# Editing a minibinder against a flavodoxin-like protein

How does a small protein grip a surface that is part oil and part charge? This site on a flavodoxin-like protein is mostly helical, with leucines and isoleucines lying among glutamines, glutamates and arginines. A binder has to cover the nonpolar side chains without stranding the polar ones away from water or a partner.

The target sequence is: MRTLVIVSHPDIQGSGSQQFLKESLPTTNDVTFHHLEACYPDGVIDIRAEQRLLREHDRIIFQFPFYWYSSPAMLKQWQDEVLTESFAFGSYGKALAGKSFGLVVVIGNRESEYQAGGREGYSFSSLTLPFQAMANKVGMQFLKPLGIFQFQYMDEAAKQQLLIRYQQYLVLADIDSLKEREEWLMQALAATSLTTLPEGSEFIIQAAIEQISQARLELDELHLYLEGM

The starting binder, 91 residues long, is: MKKEKRKRGEKILVDWLLLVAMFEIWLDQFQALLKLRPYMEKEDFREAAEKIRKVIHLLYDLIKDYYEPDQDVVKYAKRKVKKLEKEVAES

In silico complex, binder last:
Amino acid sequence: MRTLVIVSHPDIQGSGSQQFLKESLPTTNDVTFHHLEACYPDGVIDIRAEQRLLREHDRIIFQFPFYWYSSPAMLKQWQDEVLTESFAFGSYGKALAGKSFGLVVVIGNRESEYQAGGREGYSFSSLTLPFQAMANKVGMQFLKPLGIFQFQYMDEAAKQQLLIRYQQYLVLADIDSLKEREEWLMQALAATSLTTLPEGSEFIIQAAIEQISQARLELDELHLYLEGM
Amino acid sequence: MKKEKRKRGEKILVDWLLLVAMFEIWLDQFQALLKLRPYMEKEDFREAAEKIRKVIHLLYDLIKDYYEPDQDVVKYAKRKVKKLEKEVAES
């Protein structure tokens, strides 16, 4: 799967979260990091170049800080100028049809405040509806948004969990599939030498792989049984 | 005499990423099996749970014994092991 991450941030060098996410990108060549403000410092978007990038990818991600319950202005300009009739919508505008679309949104407030009775008063899902509407209009499958709340207060365990979810969000066909997360892990383990861990780690890692595989077999057998009921 | 240094940076981060991912996926597999427990023979569930329990303790010891480990990751792993032990004991 080829994934295009369209990043909009007016001061990306000053964003700890954006630097963390950029450094967290898979080392494989299937993910493209595309920072709009760096590409277009004068604010003049090359529409045909952007449409070519969109055609070349299977998954499109908007990655941005939550500014006034939306994206930075540059991403809105990009939407208005790039998503044209006969490309993204209309009788002959099916270039995005069937692609998946997701959001990676960095939010300064607590997640618990995004609900009725919270300080923000609206759910995060409600505030991202305009992006879902855009995705539906152009025929993309809308992924559950990945919200990153209060990054500056995350401890190391929380950052590791975020890095795992971010990498999976970029590459899994079904981001909610336990089976695909298992396959992702197996591929990552096969591509990586864990030589920085203590002596004997290969034995423990192999035992873990065998147990994950056995549990998968049991789950698949049980699900087949339940389907036949 | 020069002490052996572990390499830092990107490689160490990838190793810890995969260990944390193993904990998360494993616990999610156990939760999926636990939801399906009424459709398993009691001994089959106990054998699966025991295998999971043994391997997760070995993995926790690996994490805990890592030279200069990240304490937040160790605390996370410890909480997950305790949760698993409670759920196995209550099964």

All structures and binding effects here are computed, and confirming them would take experiments. Each trial edits the incumbent, the best design so far, and is judged against it.

## V20L

Would you expect V20L to loosen the binder's hold on the target?

No, it is predicted to tighten it. In the binder's first helix, Leu20 meets the same target residues as valine, Gln160 and Ile164. Nearby, binder Ile12 gains contact with target Gln160, and binder Leu13 and Asp15 settle against target Thr196. The longer side chain may help seat this whole region. V20L is carried forward.

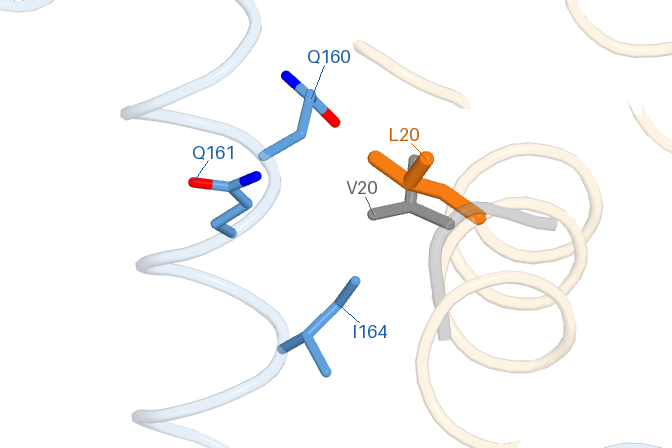
V20L beside target Gln160, Gln161 and Ile164, with the old side chain gray, the new one orange and the target's residues blue. These views use one predicted model apiece and draw its polar contacts as dashes; a bond that most other predictions lack is treated as absent in the text.

## Y39F+V55S

Is Y39F+V55S neutral as far as binding goes?

No, it is predicted to be very detrimental. Binder loop residue 39 trades target Leu226 for Met229. In the second helix, Val55 rests against target Ala208 and Gln211, whereas serine only grazes Gln211, and the binder shifts. A small polar group plausibly suits this patch poorly, but neither edit is tested alone. The incumbent stays.

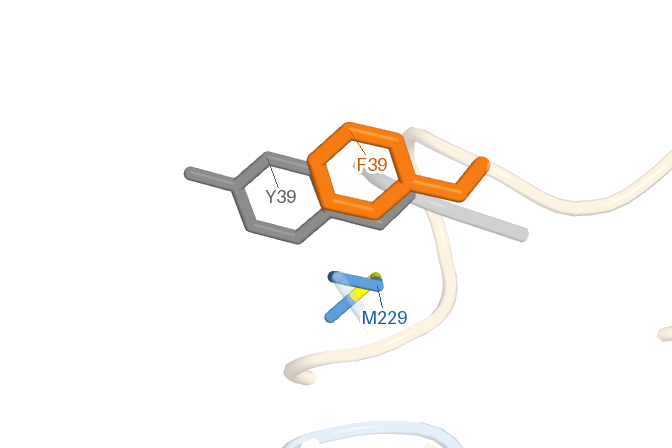
Y39F near target Met229, with the old binder laid onto the new pose.

## Q29E+V73L

Does Q29E+V73L strengthen the binder's grip?

No, modelled binding gets weaker. Gln29, in the binder's first helix, hydrogen-bonds to target Glu182 and the backbone of Ile212. Glutamate cannot donate those bonds and brings a negative charge close to Glu182, though it forms a salt bridge with target Arg216. In the third helix, Leu73 loses valine's contacts with target Glu156 and Ala157, and the pose shifts. Either edit could be responsible, and neither is kept.

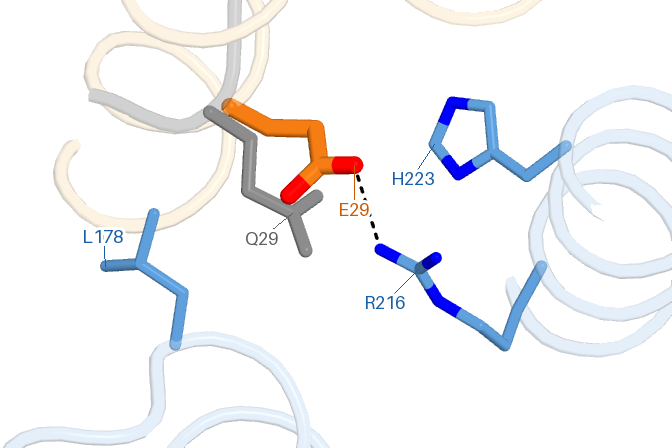
Q29E with target Leu178, Arg216 and His223, the old binder superimposed on the new pose.

## D15N+D28R

Is binding increased, decreased or unchanged by D15N+D28R?

Decreased, in the prediction. Both edits remove an acid from the binder's first helix. Asp15 hydrogen-bonds to the side chain and backbone of target Thr196, while Asn15 merely brushes nearby residues. Arg28 still touches target Leu178, but the salt bridge to target Arg181 gives way to neighbouring positive charges. The binder adopts a different pose, suggesting that one or both acids help position it. Both aspartates stay.

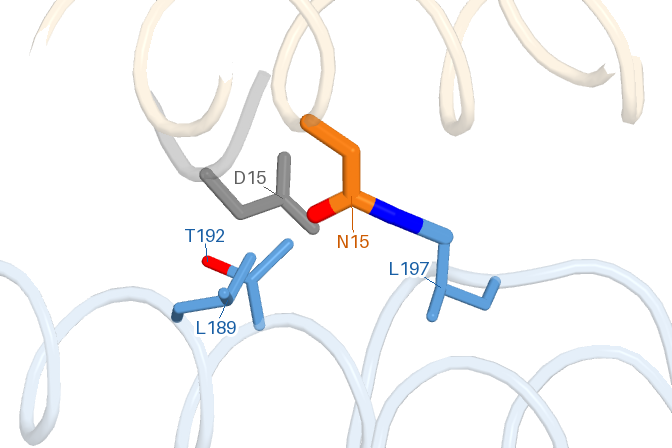
D15N near target Leu189, Thr192 and Leu197, with the old binder overlaid on the new pose.

## M22L+L58I

Does the M22L+L58I variant hold the target as well as before?

No, its computed hold is far weaker. Met22, in the binder's first helix, reaches target Leu185, Leu189, Ile205 and Ala208, and leucine retains only Leu185. In the second helix, Ile58 sits closer to target Ile204 than Leu58 does. Elsewhere, binder Ala21 loses target Trp184. One of the new shapes may disturb the fit, but the pair does not reveal which. The incumbent stands.

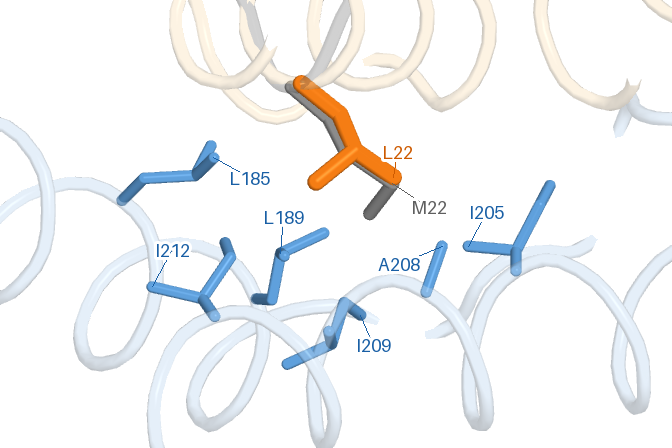
M22L among target Leu185, Leu189, Ile205, Ala208, Ile209 and Ile212.

## W16D

Would you expect W16D to loosen the hold?

Yes, it is predicted to loosen it greatly. Trp16, in the binder's first helix, only skims target Thr196 and Leu197, and Asp16 only skims Gln160, so its own contacts explain little. Its neighbour Asp15, however, loses target Leu194 and the hydrogen bond to the Thr196 backbone. The harm in this design may therefore be indirect. The incumbent is unchanged.

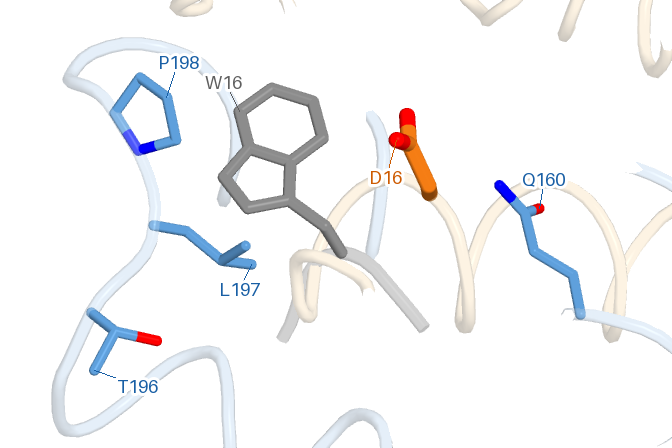
W16D with target Gln160, Thr196, Leu197 and Pro198.

## W26V

Is W26V a neutral edit for binding?

No, it is predicted to be beneficial. Trp26, in the binder's first helix, lies against target Gln211 and Ile212. Valine keeps only Ile212, but binder Ile25 now reaches Ile212 too, and binder Ile52 reaches Gln211. Removing the bulky ring seems to let neighbours close in. W26V joins V20L in the incumbent.

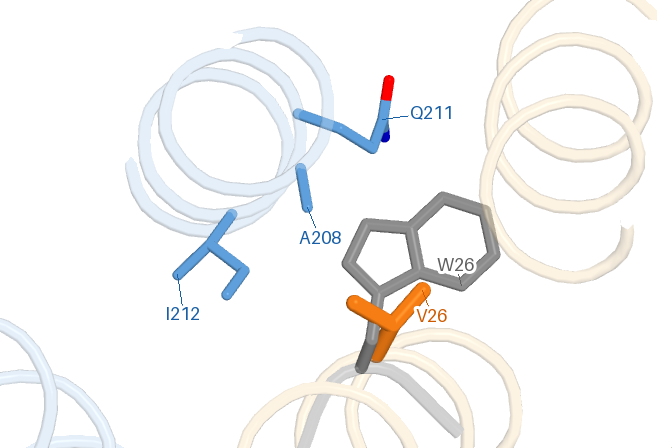
W26V facing target Ala208, Gln211 and Ile212.

## L18F

Does L18F strengthen the binder's hold?

No, predicted binding stays roughly where it was. At this first-helix position, both side chains touch target Ala188, Leu189 and Thr192, and the ring exchanges Leu185 for Leu194. Binder Met22 meanwhile loses target Leu189 and Ala208. The extra bulk appears to redistribute contact without improving it, and Leu18 stays.

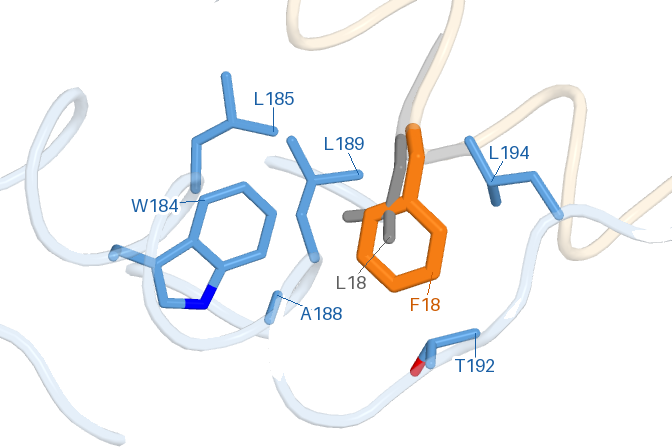
L18F among target Trp184, Leu185, Ala188, Leu189, Thr192 and Leu194.

## L36F

Does L36F leave binding higher, lower or unchanged?

About unchanged, as modelled. Late in the binder's first helix, Leu36 meets target Leu222 and His223. Phenylalanine adds Leu219 and Leu226, but binder Leu33 and Met40 lose touch with target Glu218. These gains and losses may cancel, and the edit is not kept.

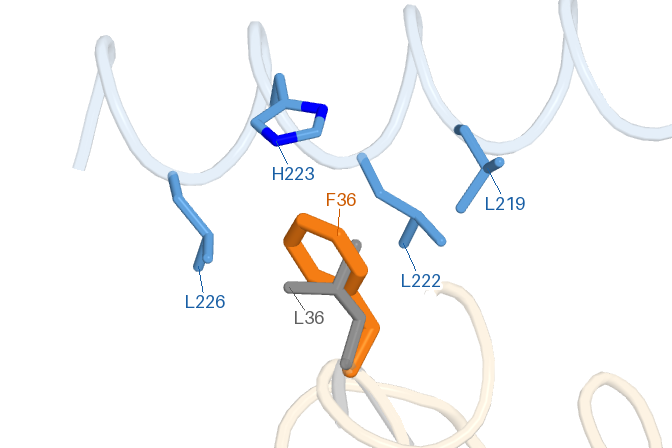
L36F against target Leu219, Leu222, His223 and Leu226.

## L19F

Does the L19F variant hold on as well as the incumbent?

Yes, about as well, by prediction. Leu19, in the binder's first helix, scarcely reaches target Ile205, while phenylalanine nestles against Ile205, Leu197 and Pro198. Binder Asp15, though, loses target Leu194 and its hydrogen bond to the Thr196 backbone. New nonpolar contact may come at the price of a polar one. Leu19 remains.

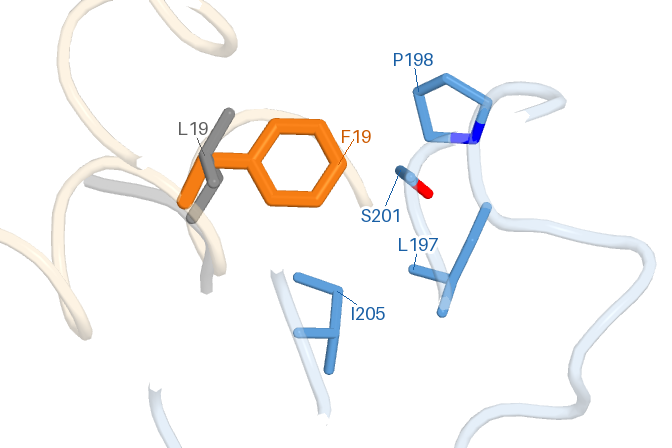
L19F beside target Leu197, Pro198, Ser201 and Ile205.

## L17I

Would you expect L17I to loosen the grip?

No, the computed grip is essentially unchanged. In the binder's first helix, isoleucine keeps leucine's contacts with target Leu163 and Ile164 and gives up Gln160. Either isomer apparently covers the nonpolar part of this patch adequately. The incumbent keeps Leu17.

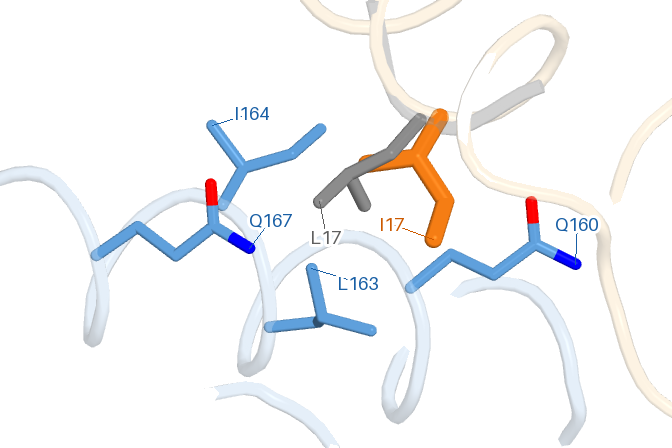
L17I with target Gln160, Leu163, Ile164 and Gln167.

## R8K+M22A

Is R8K+M22A neutral where binding is concerned?

Yes, it is predicted to be about neutral. Binder loop residue 8 has no steady target contact as arginine or lysine. Ala22 surrenders methionine's nonpolar contacts and just grazes target Leu185, while binder Val55 and Leu59 gain target Ala207 and Ile204, respectively. The second helix may be compensating. Lost methionine contacts alone thus seem a poor explanation for the M22L+L58I result, although that design still has Trp26. Neither edit is kept.

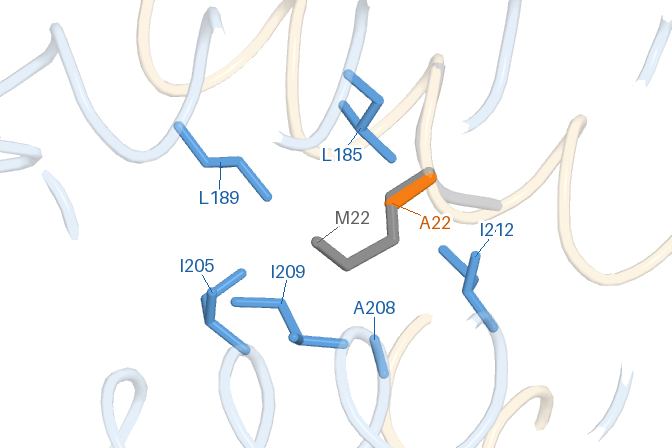
M22A amid target Leu185, Leu189, Ile205, Ala208, Ile209 and Ile212.

## W16D+Q71H

Does W16D+Q71H strengthen the binder's hold on the target?

Yes, predicted binding is stronger. In this incumbent Trp16 rests on target Gln160, which Asp16 hardly reaches. Binder loop residue Gln71 has no steady partner, whereas His71 meets target Glu156. Binder Ile12, Asp15 and Leu18 also gain contact with target Lys159, Thr196 and Leu194, respectively.

W16D alone fares much worse in the earlier design, so its effect appears to depend on context. His71, Val26 or both could make the difference, and Q71H is not tested alone. Both edits are carried forward.

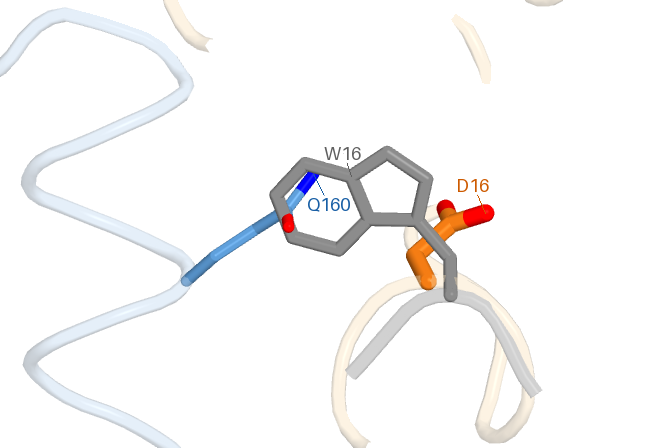
W16D next to target Gln160.

## M22I

Is binding increased, decreased or unchanged with M22I?

Roughly unchanged, as computed. Binder Ile22 touches target Leu185, Leu189 and Ile205, just as methionine does in this incumbent. Similar coverage by another nonpolar side chain probably accounts for the tie. Met22 stays.

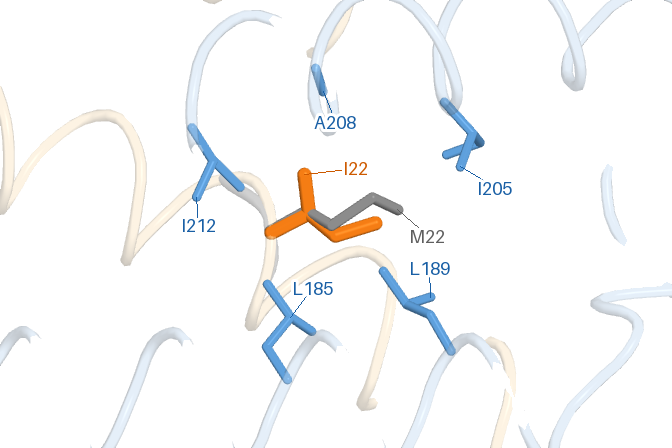
M22I among target Leu185, Leu189, Ile205, Ala208 and Ile212.

## L20V

Does the L20V variant still hold the target as well as before?

Yes, it is predicted to hold about as well. Binder Val20 keeps target Ile164 but loses Gln160, and binder Glu24 and Tyr76 lose hydrogen bonds to target Gln161. The contacts do not explain why this costs so little. Leucine's earlier advantage seems to depend on the surrounding sequence. The incumbent retains Leu20.

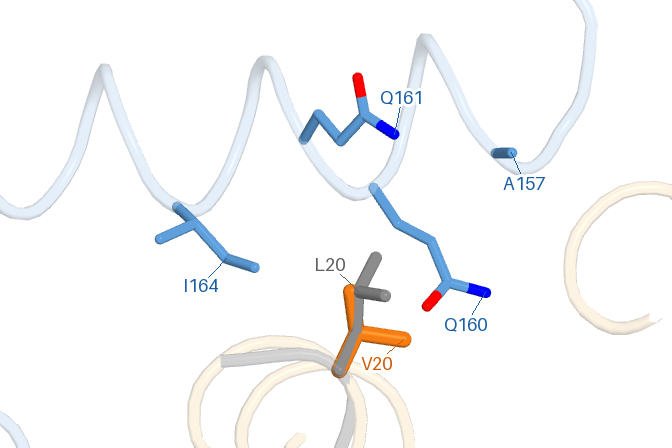
L20V beside target Ala157, Gln160, Gln161 and Ile164.

## W16D+V20L+W26V+Q71H

Which design comes out best overall?

The one carrying W16D+V20L+W26V+Q71H, which is predicted to bind far better than the start and has a confidently modelled interface.

Its sequence is: MKKEKRKRGEKILVDDLLLLAMFEIVLDQFQALLKLRPYMEKEDFREAAEKIRKVIHLLYDLIKDYYEPDHDVVKYAKRKVKKLEKEVAES

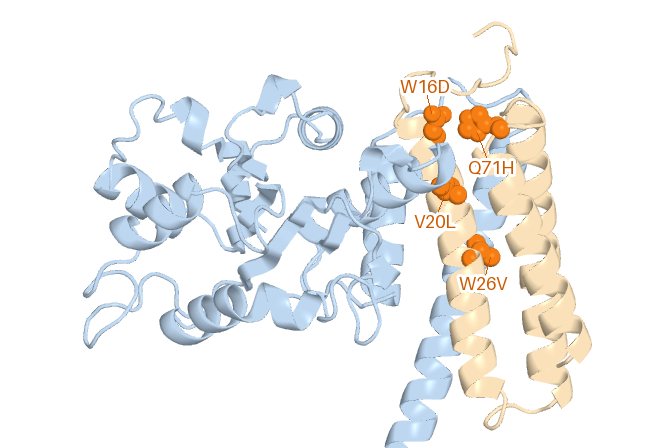
The whole final complex, with the target pale blue, the binder pale orange and the side chains that differ from the start as orange spheres.

What does this target want from a binder?

The predictions favor a long first helix with a nonpolar face. Binder Leu17, Leu20 and Ala21 cover target Ile164, Leu18 and Met22 cover Leu189, Ile25 and Val26 meet Ile212, and Leu33 and Leu36 reach Leu219 and Leu222. From the second helix, binder Val55, Leu58, Leu59 and Leu62 line the target around Ile204 and Ala208. Moderate size appears sufficient: valine is preferred to tryptophan at position 26, and phenylalanine brings no clear gain at 18, 19 or 36.

They also favor matched polar partners: binder Asp15 with target Thr196, Asp28 with target Arg181, and a neutral hydrogen-bond donor, Gln29, with target Glu182. Asp16 is favored only in the design that also has Val26 and His71.

The likely things to avoid, each seen only in a paired edit, are like charges facing target Arg181 or Glu182 and, in the binder, loss of the acid at 15, serine at 55, and leucine at 22, even though isoleucine and alanine are tolerated there. Because the same edit can fare differently in different designs, each is best judged alongside the rest of the sequence.